User: Which surface does this nanobody cover on its target, a BRCT domain-containing protein from a Gammaproteobacteria bacterium?

Target: MWEDKIDQLRIAGATYCLTGDFVSGDRDAVDMMLRCLGATTSTSVNRSVDYLVIGTLASHDWLYTSHGRKIEKALHLKREGSPIAVITERTLLKHTRQLTNPV

Starting nanobody: QVQLAESGGGLVQPGGSLRLSCSASGGTDSIIVMGWYRQAPGKQRELVASILMGGEVRTNYADSVKGRFTISRDNVEKRVYLEMNNLKPEDTAVYYCNAFSDEGNYWGQGTQVTVSS

A model of the two together, with the target as the first chain:
């Protein structure tokens, strides 16, 4: 599964949309984590969304599901000039886990 | 596998205070966020407060509890606390401890808080 290349993940002040099934937990749990870090979440992909996060358990047959439609809409918005980024659950958790490290 | 144990619920008069505790055990080093949710009869479960478990202290509160409730943590003992002050009848609910990790999402069994005269 492809994703956008991101040097830094902006969480505080950003709007996230979640799609697919998450290995780390359900979407409500990821929502709680994002809001604890200062983000807002959206149930739909629209021009206010800064990041679309794809759960690790996404099906290869996703093109014909509501999951696939969110990805396709994000790609459409990118073509129209939106700065929306598509990232994976793994990328999100990697960046957030670093915030809990001592030192 | 993380296990959560809550305590501190009970019956209290309006304007009173309670302190909830939640202890985590098991694979606790993987926990990113802990917090409290509540569910009143006939309502959806809602976030009350959450706290980042490590690094800089970061918290989030539901608007309805800001200024009255305080979440805190003990990272050595892997515990979180919810100090609930100036309690109101609308705070009546079952309160659930929650722990989110990069490997799973875990819930306590819930503790009843009842605010009634």
């Amino acid at each position: 599964m492809w994703e956008d290349k991101i040097d830094q993940l902006r969480i505080a002040g950003a709007t996230y949309c979640l799609t697919g099934d998450f290995v780390s937990g359900d979407r409500d749990a990821v929502d709680m984590m994002l809001r604890c870090l200062g983000a807002t979440t959206s149930t739909s992909v629209n021009r206010s969304v800064d990041y679309l996060v794809i759960g690790t358990l996404a099906s290869h047959d996703w093109l014909y599901t509501s999951h696939g439609r969110k990805i396709e809409k994000a790609l459409h918005l990118k073509r129209e000039g939106s700065p929306i980024a598509v990232i994976t659950e793994r990328t999100l958790l990697k960046h957030t886990r670093q915030l809990t490290n001592p030192v | 596998q993380v296990q959560l144990a809550e305590s501190g619920g009970g019956l209290v008069q309006p304007g009173g205070s309670l302190r909830l505790s939640c202890s985590a055990s098991g694979g606790t080093d993987s926990i990113i966020v802990m917090g409290w949710y509540r569910q009143a009869p006939g309502k959806q479960r809602e976030l009350v407060a959450s706290i980042l478990m490590g690094g800089e202290v970061r918290t989030n509160y539901a608007d309805s509890v800001k200024g009255r409730f305080t979440i805190s943590r003990d990272n050595v003992e892997k515990r979180v606390y919810l100090e609930m002050n100036n309690l109101k009848p609308e705070d009546t609910a079952v309160y659930y401890c929650n722990a989110f990790s990069d490997e799973g999402n875990y819930w306590g069994q819930g503790t009843q808080v009842t605010v009634s005269s």

Model: It covers two helical stretches, around target Met33 and Arg97, and their neighboring loops. The first offers mostly nonpolar side chains, while the second mixes these with positive charges. Numbering runs sequentially along each chain, without an antibody scheme. Every structure and binding effect here is computed rather than measured.

User: Take that nanobody as the parent sequence, to be replaced whenever a mutant improves on it. I'm curious whether mutating its Ser50 to Phe, Leu52 to Tyr and Gly55 to Tyr holds the target more firmly.

Model: No, far less firmly, by prediction. In the binder's CDR2, Ser50 rests against target Cys36, Leu52 meets target Leu37, Leu99 and Thr100, and Gly55 skims the surface. The mutant has no reliable placement; three added rings may crowd this loop.

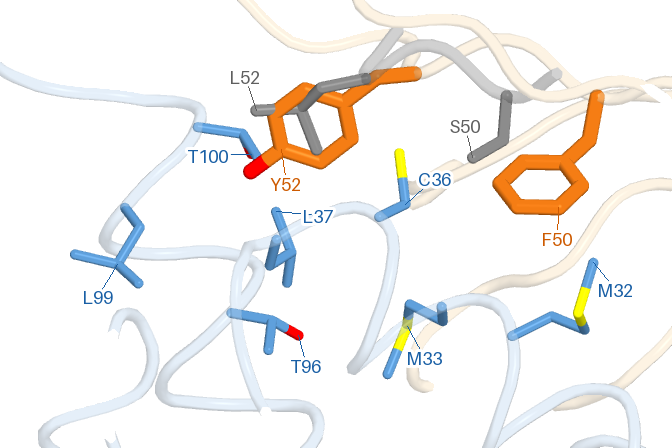
Leu52 to Tyr and Ser50 to Phe near target Cys36 and Leu37, with old side chains gray, new ones orange and target residues blue. These views use one predicted model apiece and draw its polar contacts as dashes; only those that persist from model to model count as bonds in the text.

User: What's the likely effect of Ser30 to Tyr?

Model: Likely a large loss in binding. This CDR1 serine only grazes target Arg97, yet with tyrosine the complex becomes uncertain. The contacts don't explain why.

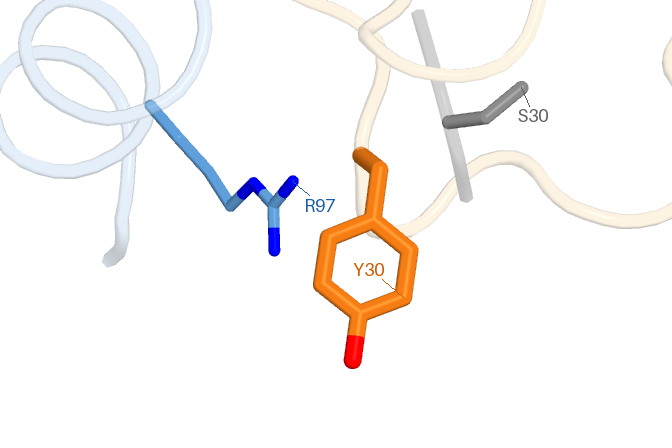
Ser30 to Tyr beside target Arg97.

User: Claim: the mutant with Leu52 to Met, Gly54 to Gln and Glu103 to Leu binds better than the parent sequence. Agree or disagree?

Model: Disagree; it is predicted to bind far worse. Binder Leu52 supplies nonpolar contact, while Gly54 lightly touches target Leu99 and Thr100, and CDR3's Glu103 brushes target Val23 and Ser24. No dependable arrangement emerges, and blame can't be apportioned.

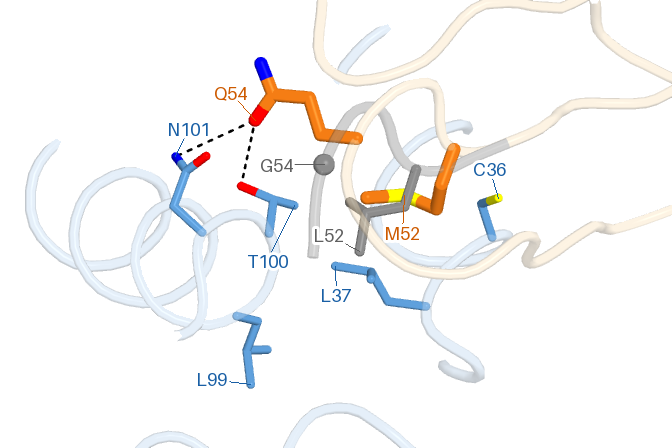
Leu52 to Met and Gly54 to Gln near target Leu37, Leu99 and Thr100.

User: Do Ser50 to Asn, Phe100 to Met and Asp102 to Glu disrupt association?

Model: No, predicted association is promoted, making this the parent sequence. Binder Asn50 keeps the contact with target Cys36 and adds a hydrogen bond to the backbone of target Met32. In CDR3, Met100 retains phenylalanine's contacts with target Ala29, Val30 and Met33, giving up Ser24 and Leu93. The longer Glu102 preserves the salt bridge to target Arg97 and also lies against that residue. Any of these could contribute.

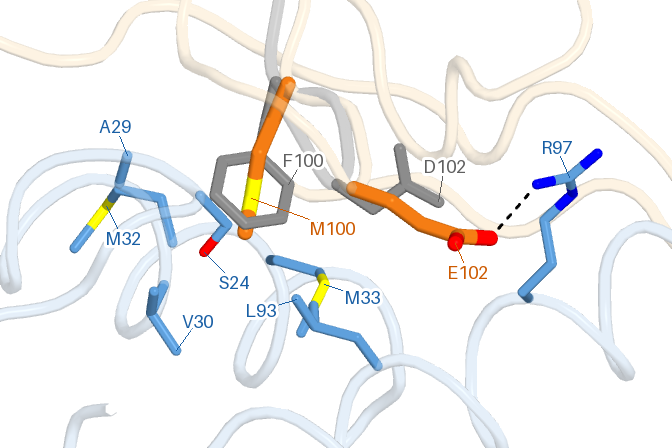
Phe100 to Met and Asp102 to Glu near target Val30, Met33 and Arg97.

User: Is the target held more firmly with Met53 to Thr, Thr59 to Leu and Glu102 to Pro?

Model: No, the modelled hold is far weaker, with no trustworthy placement. CDR2's Met53 and Thr59 only brush target Thr100 and Cys36, respectively. Proline cannot replace Glu102's salt bridge to target Arg97 and restricts the backbone, so it is a plausible culprit.

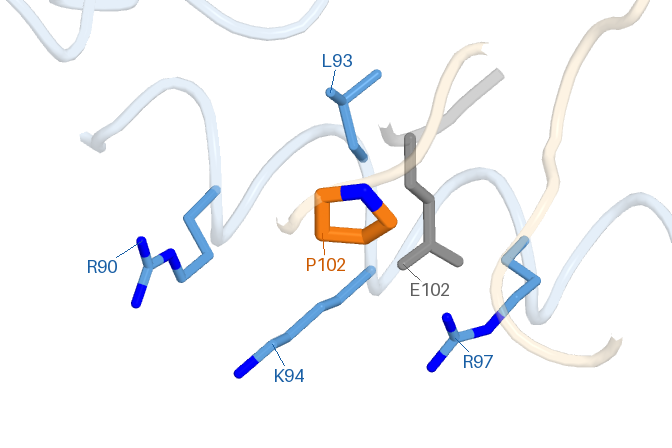
Glu102 to Pro near target Lys94 and Arg97.

User: What should I expect from Ser30 to Arg, Val33 to Thr and Gly55 to Asn?

Model: Likely a large loss in binding. In the parent sequence, Ser30 is near target Arg97, CDR1's Val33 touches target Met33, and Gly55 forms a backbone hydrogen bond with target Thr100. The mutant's position is unresolved. Charge repulsion, a polar group against methionine or lost glycine flexibility might each hurt.

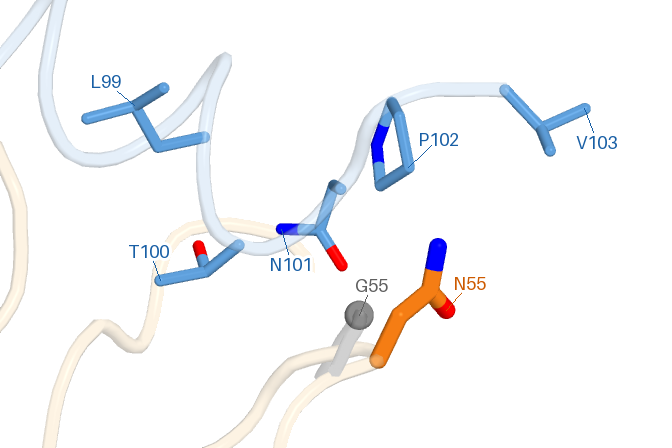
Gly55 to Asn near target Thr100 and Asn101.

User: Claim: Ser30 to Phe, Leu52 to Ala and Met100 to Leu make a better binder. Agree?

Model: Agree, it binds better in the prediction and becomes the parent sequence. Binder Phe30 lies against target Arg97, whose flat charged group can suit an aromatic ring. Ala52 gives up most of leucine's contact, and Leu100 keeps target Val30 and Met33 but leaves Ala29. Elsewhere, binder Asp29 gains a backbone hydrogen bond to target Asn101 and contact with target Val103, while binder Ile32 reaches target Leu93. CDR1 may be seated better, though no single mutation can take the credit.

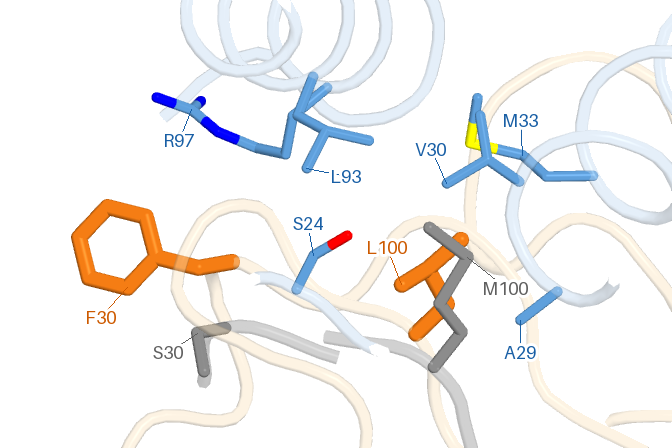
Met100 to Leu and Ser30 to Phe near target Val30, Met33 and Arg97.

User: Is association disrupted by Asp29 to Ile, Ile32 to Asn and Asn105 to Met?

Model: Yes, severely, by prediction, leaving no credible complex. Binder Asp29 bonds to target Asn101, and CDR3's Asn105 only skims the region around target Ser24. Binder Ile32 spans both helices, touching target Met33, Leu93, Thr96 and Arg97; polar asparagine probably suits that largely nonpolar seat poorly.

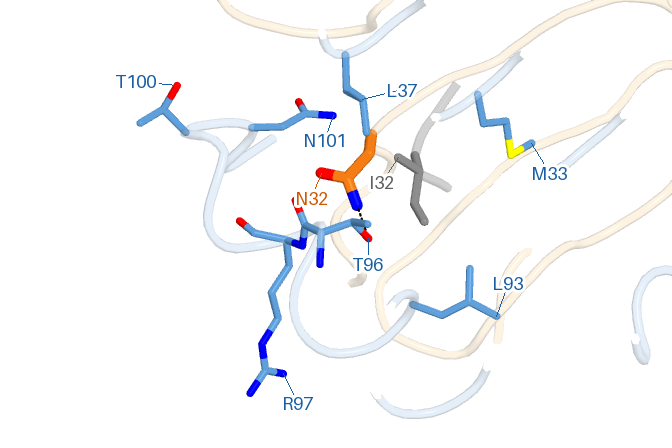
Ile32 to Asn among target Met33, Leu93, Thr96 and Arg97.

User: I wonder whether Phe30 to Ser, Asn50 to Ser and Glu102 to Asp tighten the hold.

Model: No, these reversions greatly loosen the computed hold. Binder Ser30 hardly reaches target Arg97, and Ser50 loses the hydrogen bond to target Met32. Asp102 keeps the salt bridge but touches target Leu93 instead of Lys94. That charge pair alone seems insufficient.

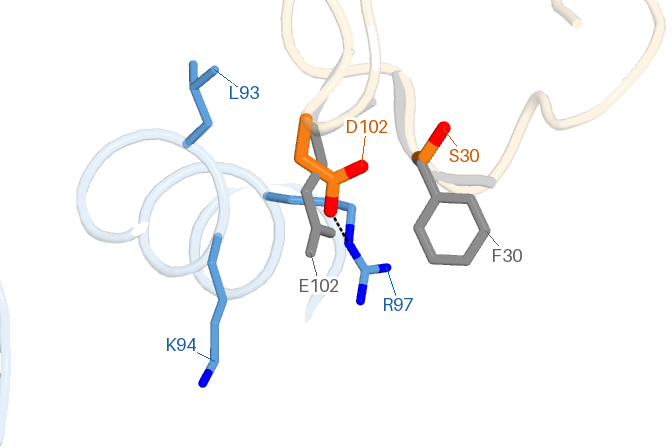
Glu102 to Asp and Phe30 to Ser near target Leu93, Lys94 and Arg97.

User: What's the likely effect of Glu103 to Tyr?

Model: Likely a gain in binding, and this becomes the parent sequence. The binder's glutamate has no persistent target contact, and tyrosine merely brushes target Ser24. Contacts explain little here; removing a charge or changing CDR3's shape might help.

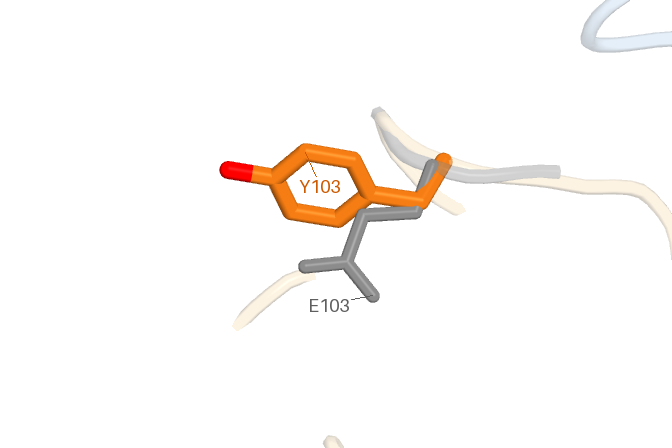
Glu103 to Tyr, with no target residue close enough to be drawn.

User: Claim: Ile32 to Met, Asn50 to Gly and Leu100 to Val improve binding. Agree or disagree?

Model: Disagree; predicted binding is far worse, and the mutant cannot be placed reliably. Glycine lacks the side chain that binder Asn50 offers to target Met32 and Cys36. The other mutations stay nonpolar but reshape the contacts around target Met33, so fit may matter too.

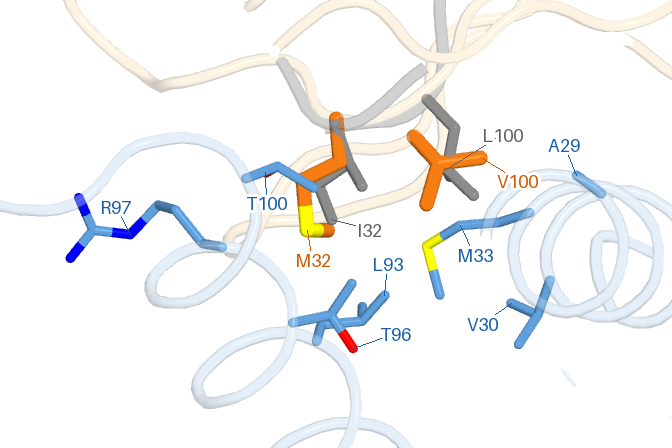
Ile32 to Met and Leu100 to Val near target Val30, Met33 and Leu93.

User: Does Glu102 to Ser disrupt association?

Model: Yes, modelled association is badly disrupted. Short, neutral serine loses the salt bridge to target Arg97 and the contact with target Lys94. Binder Ile32 also leaves target Arg97, while binder Asp29 and Gly55 lose their backbone hydrogen bonds. Since one mutation does all this, the glutamate appears to steady the wider interface.

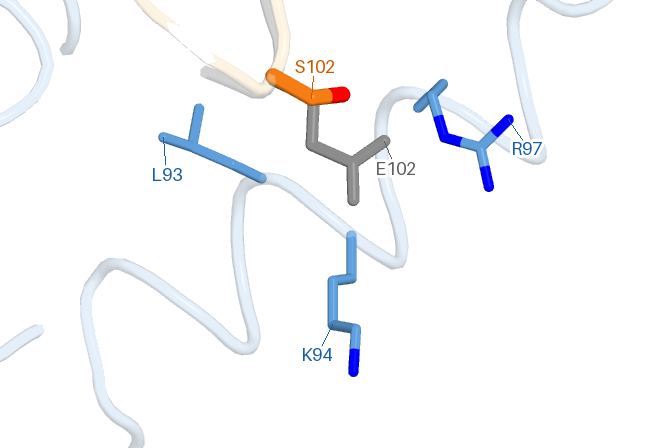
Glu102 to Ser near target Leu93, Lys94 and Arg97.

User: Would Tyr103 to Phe leave the target bound more firmly?

Model: No, about as firmly, by prediction, so tyrosine stays. The faint touch on target Ser24 disappears, suggesting that neither it nor the hydroxyl matters much.

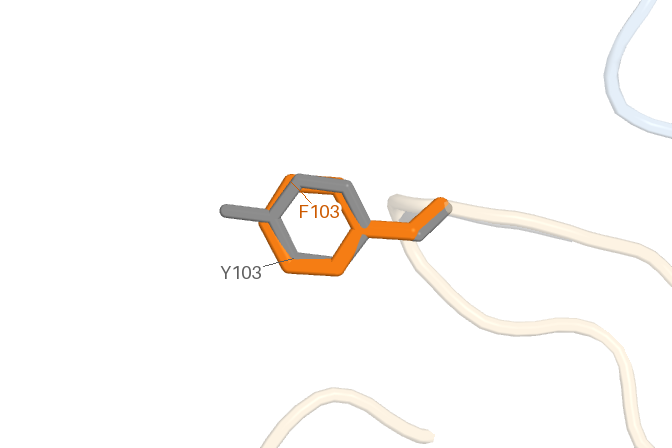
Tyr103 to Phe, with no target residue near enough to show.

User: What's the likely result of Phe30 to Gly, Asn50 to Ser and Leu100 to Pro?

Model: Likely a large loss in binding. Binder Gly30 abandons target Arg97, and Ser50 touches target Met32 and Cys36 without asparagine's hydrogen bond. Pro100 trades target Val30 and Met33 for Ala29 and Met32. Binder Val33 gains contact with target Met32, but binder Ile32 and Glu102 lose target Leu93 and Lys94, respectively.

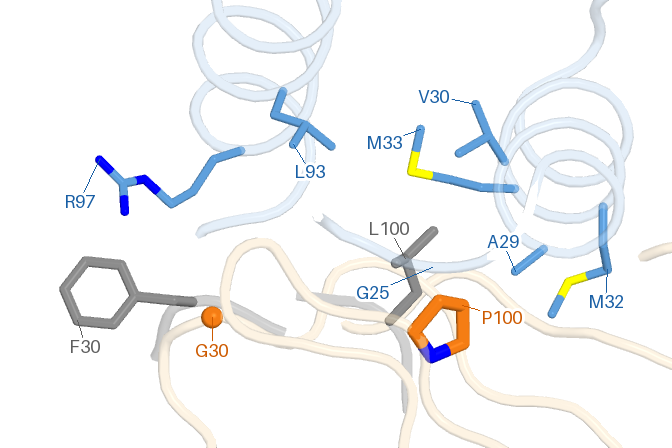
Leu100 to Pro and Phe30 to Gly near target Ala29, Met33 and Arg97.

User: Claim: Leu100 to Phe, Glu102 to Lys and Tyr103 to Phe give a better binder. Agree?

Model: Disagree; computed binding is far worse. Binder Phe100 still covers target Val30 and Met33, and Phe103 makes little difference alone. Lys102, however, puts a positive charge beside target Arg97, and several CDR1 contacts vanish. Repulsion replacing the salt bridge is the likeliest cause.

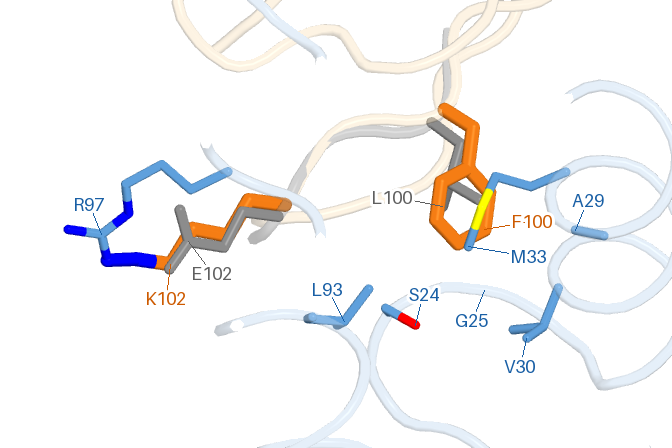
Leu100 to Phe and Glu102 to Lys near target Val30, Met33 and Arg97.

User: Do Ile32 to Thr, Arg58 to Lys and Asn105 to Thr disrupt association?

Model: Yes, predicted association suffers greatly, with no convincing placement. In the parent sequence, CDR2's Arg58 rests against target Leu37, and Asn105 shares a backbone hydrogen bond with target Ser24. Smaller, more polar threonine may fill Ile32's seat poorly, though the other mutations could also matter.

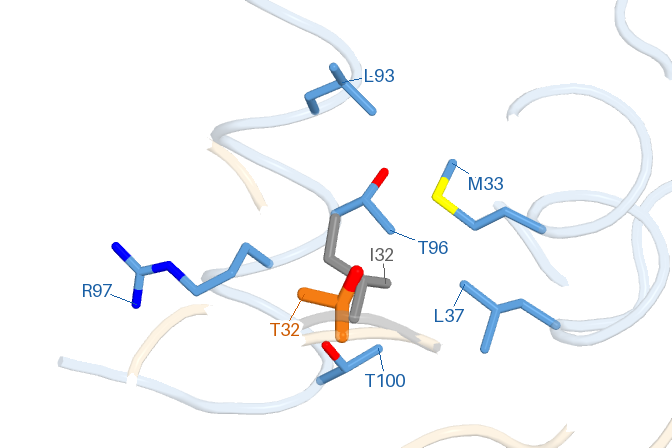
Ile32 to Thr, laid onto the parent sequence's pose, near target Met33, Leu93 and Arg97.

User: I'm curious whether Leu100 to Pro alone gives a firmer hold.

Model: No, a far weaker one is predicted. The binder's leucine covers target Val30 and Met33, whereas proline scarcely reaches Met33. Lost nonpolar contact and a constrained CDR3 backbone are both plausible reasons.

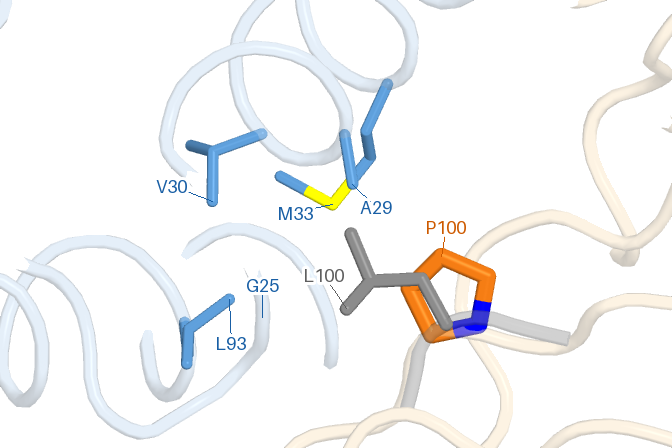
Leu100 to Pro near target Val30 and Met33.

User: What's the likely effect of Ile51 to Phe, Thr59 to Arg and Gly104 to Arg?

Model: Likely a large loss in binding, with the complex left uncertain. CDR2's Ile51 and Thr59 only graze target Cys36, as CDR3's Gly104 does target Ser24. Such light contacts explain little, but bulkier replacements could crowd the interface or distort the loops.

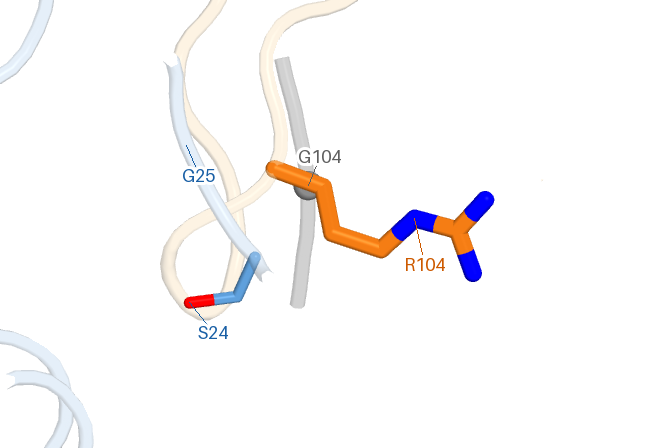
Gly104 to Arg, laid onto the parent sequence's pose, near target Ser24 and Gly25.

User: Claim: Leu100 to Asn, Ser101 to Ala and Asn105 to Val improve on the parent sequence. Agree or disagree?

Model: Disagree; it is expected to bind worse. Binder Asn100 hydrogen-bonds to the backbone of target Ala29 but loses Val30, and Ala101, like serine, just brushes target Leu93. Val105 keeps the backbone bond to target Ser24 and adds contact with Gly25 and Ala29. Binder Asp29, Ile32 and Glu102 each lose a contact, however, and the gains apparently don't compensate.

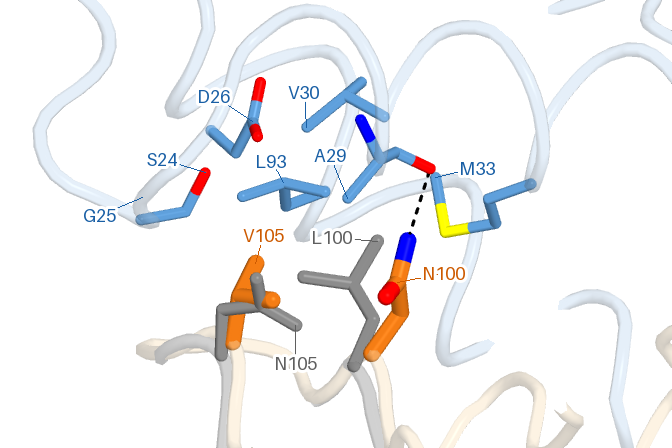
Leu100 to Asn and Asn105 to Val near target Ser24, Ala29 and Val30.

User: Which design is best overall, and what does this target want?

Model: The best carries Ser30 to Phe, Ser50 to Asn, Leu52 to Ala, Phe100 to Leu, Asp102 to Glu and Glu103 to Tyr. It is predicted to bind far better than the starting nanobody, with a confidently modelled interface.

Final nanobody: QVQLAESGGGLVQPGGSLRLSCSASGGTDFIIVMGWYRQAPGKQRELVANIAMGGEVRTNYADSVKGRFTISRDNVEKRVYLEMNNLKPEDTAVYYCNALSEYGNYWGQGTQVTVSS

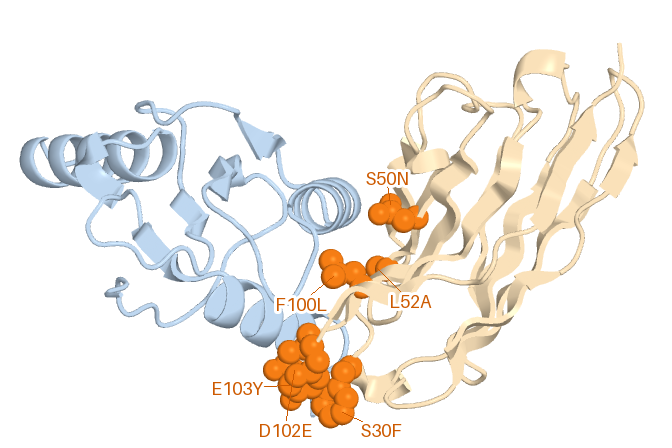
The final complex, target pale blue and binder pale orange, with side chains that differ from the start as orange spheres.

The predictions favor an acidic side chain at binder position 102, glutamate in the best design, paired with target Arg97, and a nonpolar one such as leucine at 100, covering target Val30 and Met33. These positions have direct support from single mutations, as does tyrosine or phenylalanine over glutamate at 103, despite little contact there.

With less certainty, because the mutations come in groups, they favor binder Ile32 spanning the helices, Phe30 against target Arg97, and Asn50 bonding to the backbone of target Met32. Backbone hydrogen bonds from binder Asp29, Gly55 and Asn105 round out the interface.

They disfavor losing or reversing the charge at binder position 102, proline at 100, and probably polar residues at 32 or added bulk in CDR2. Even a promising residue class needs care: tyrosine at 30 fares badly in the starting sequence, although phenylalanine there belongs to the best design.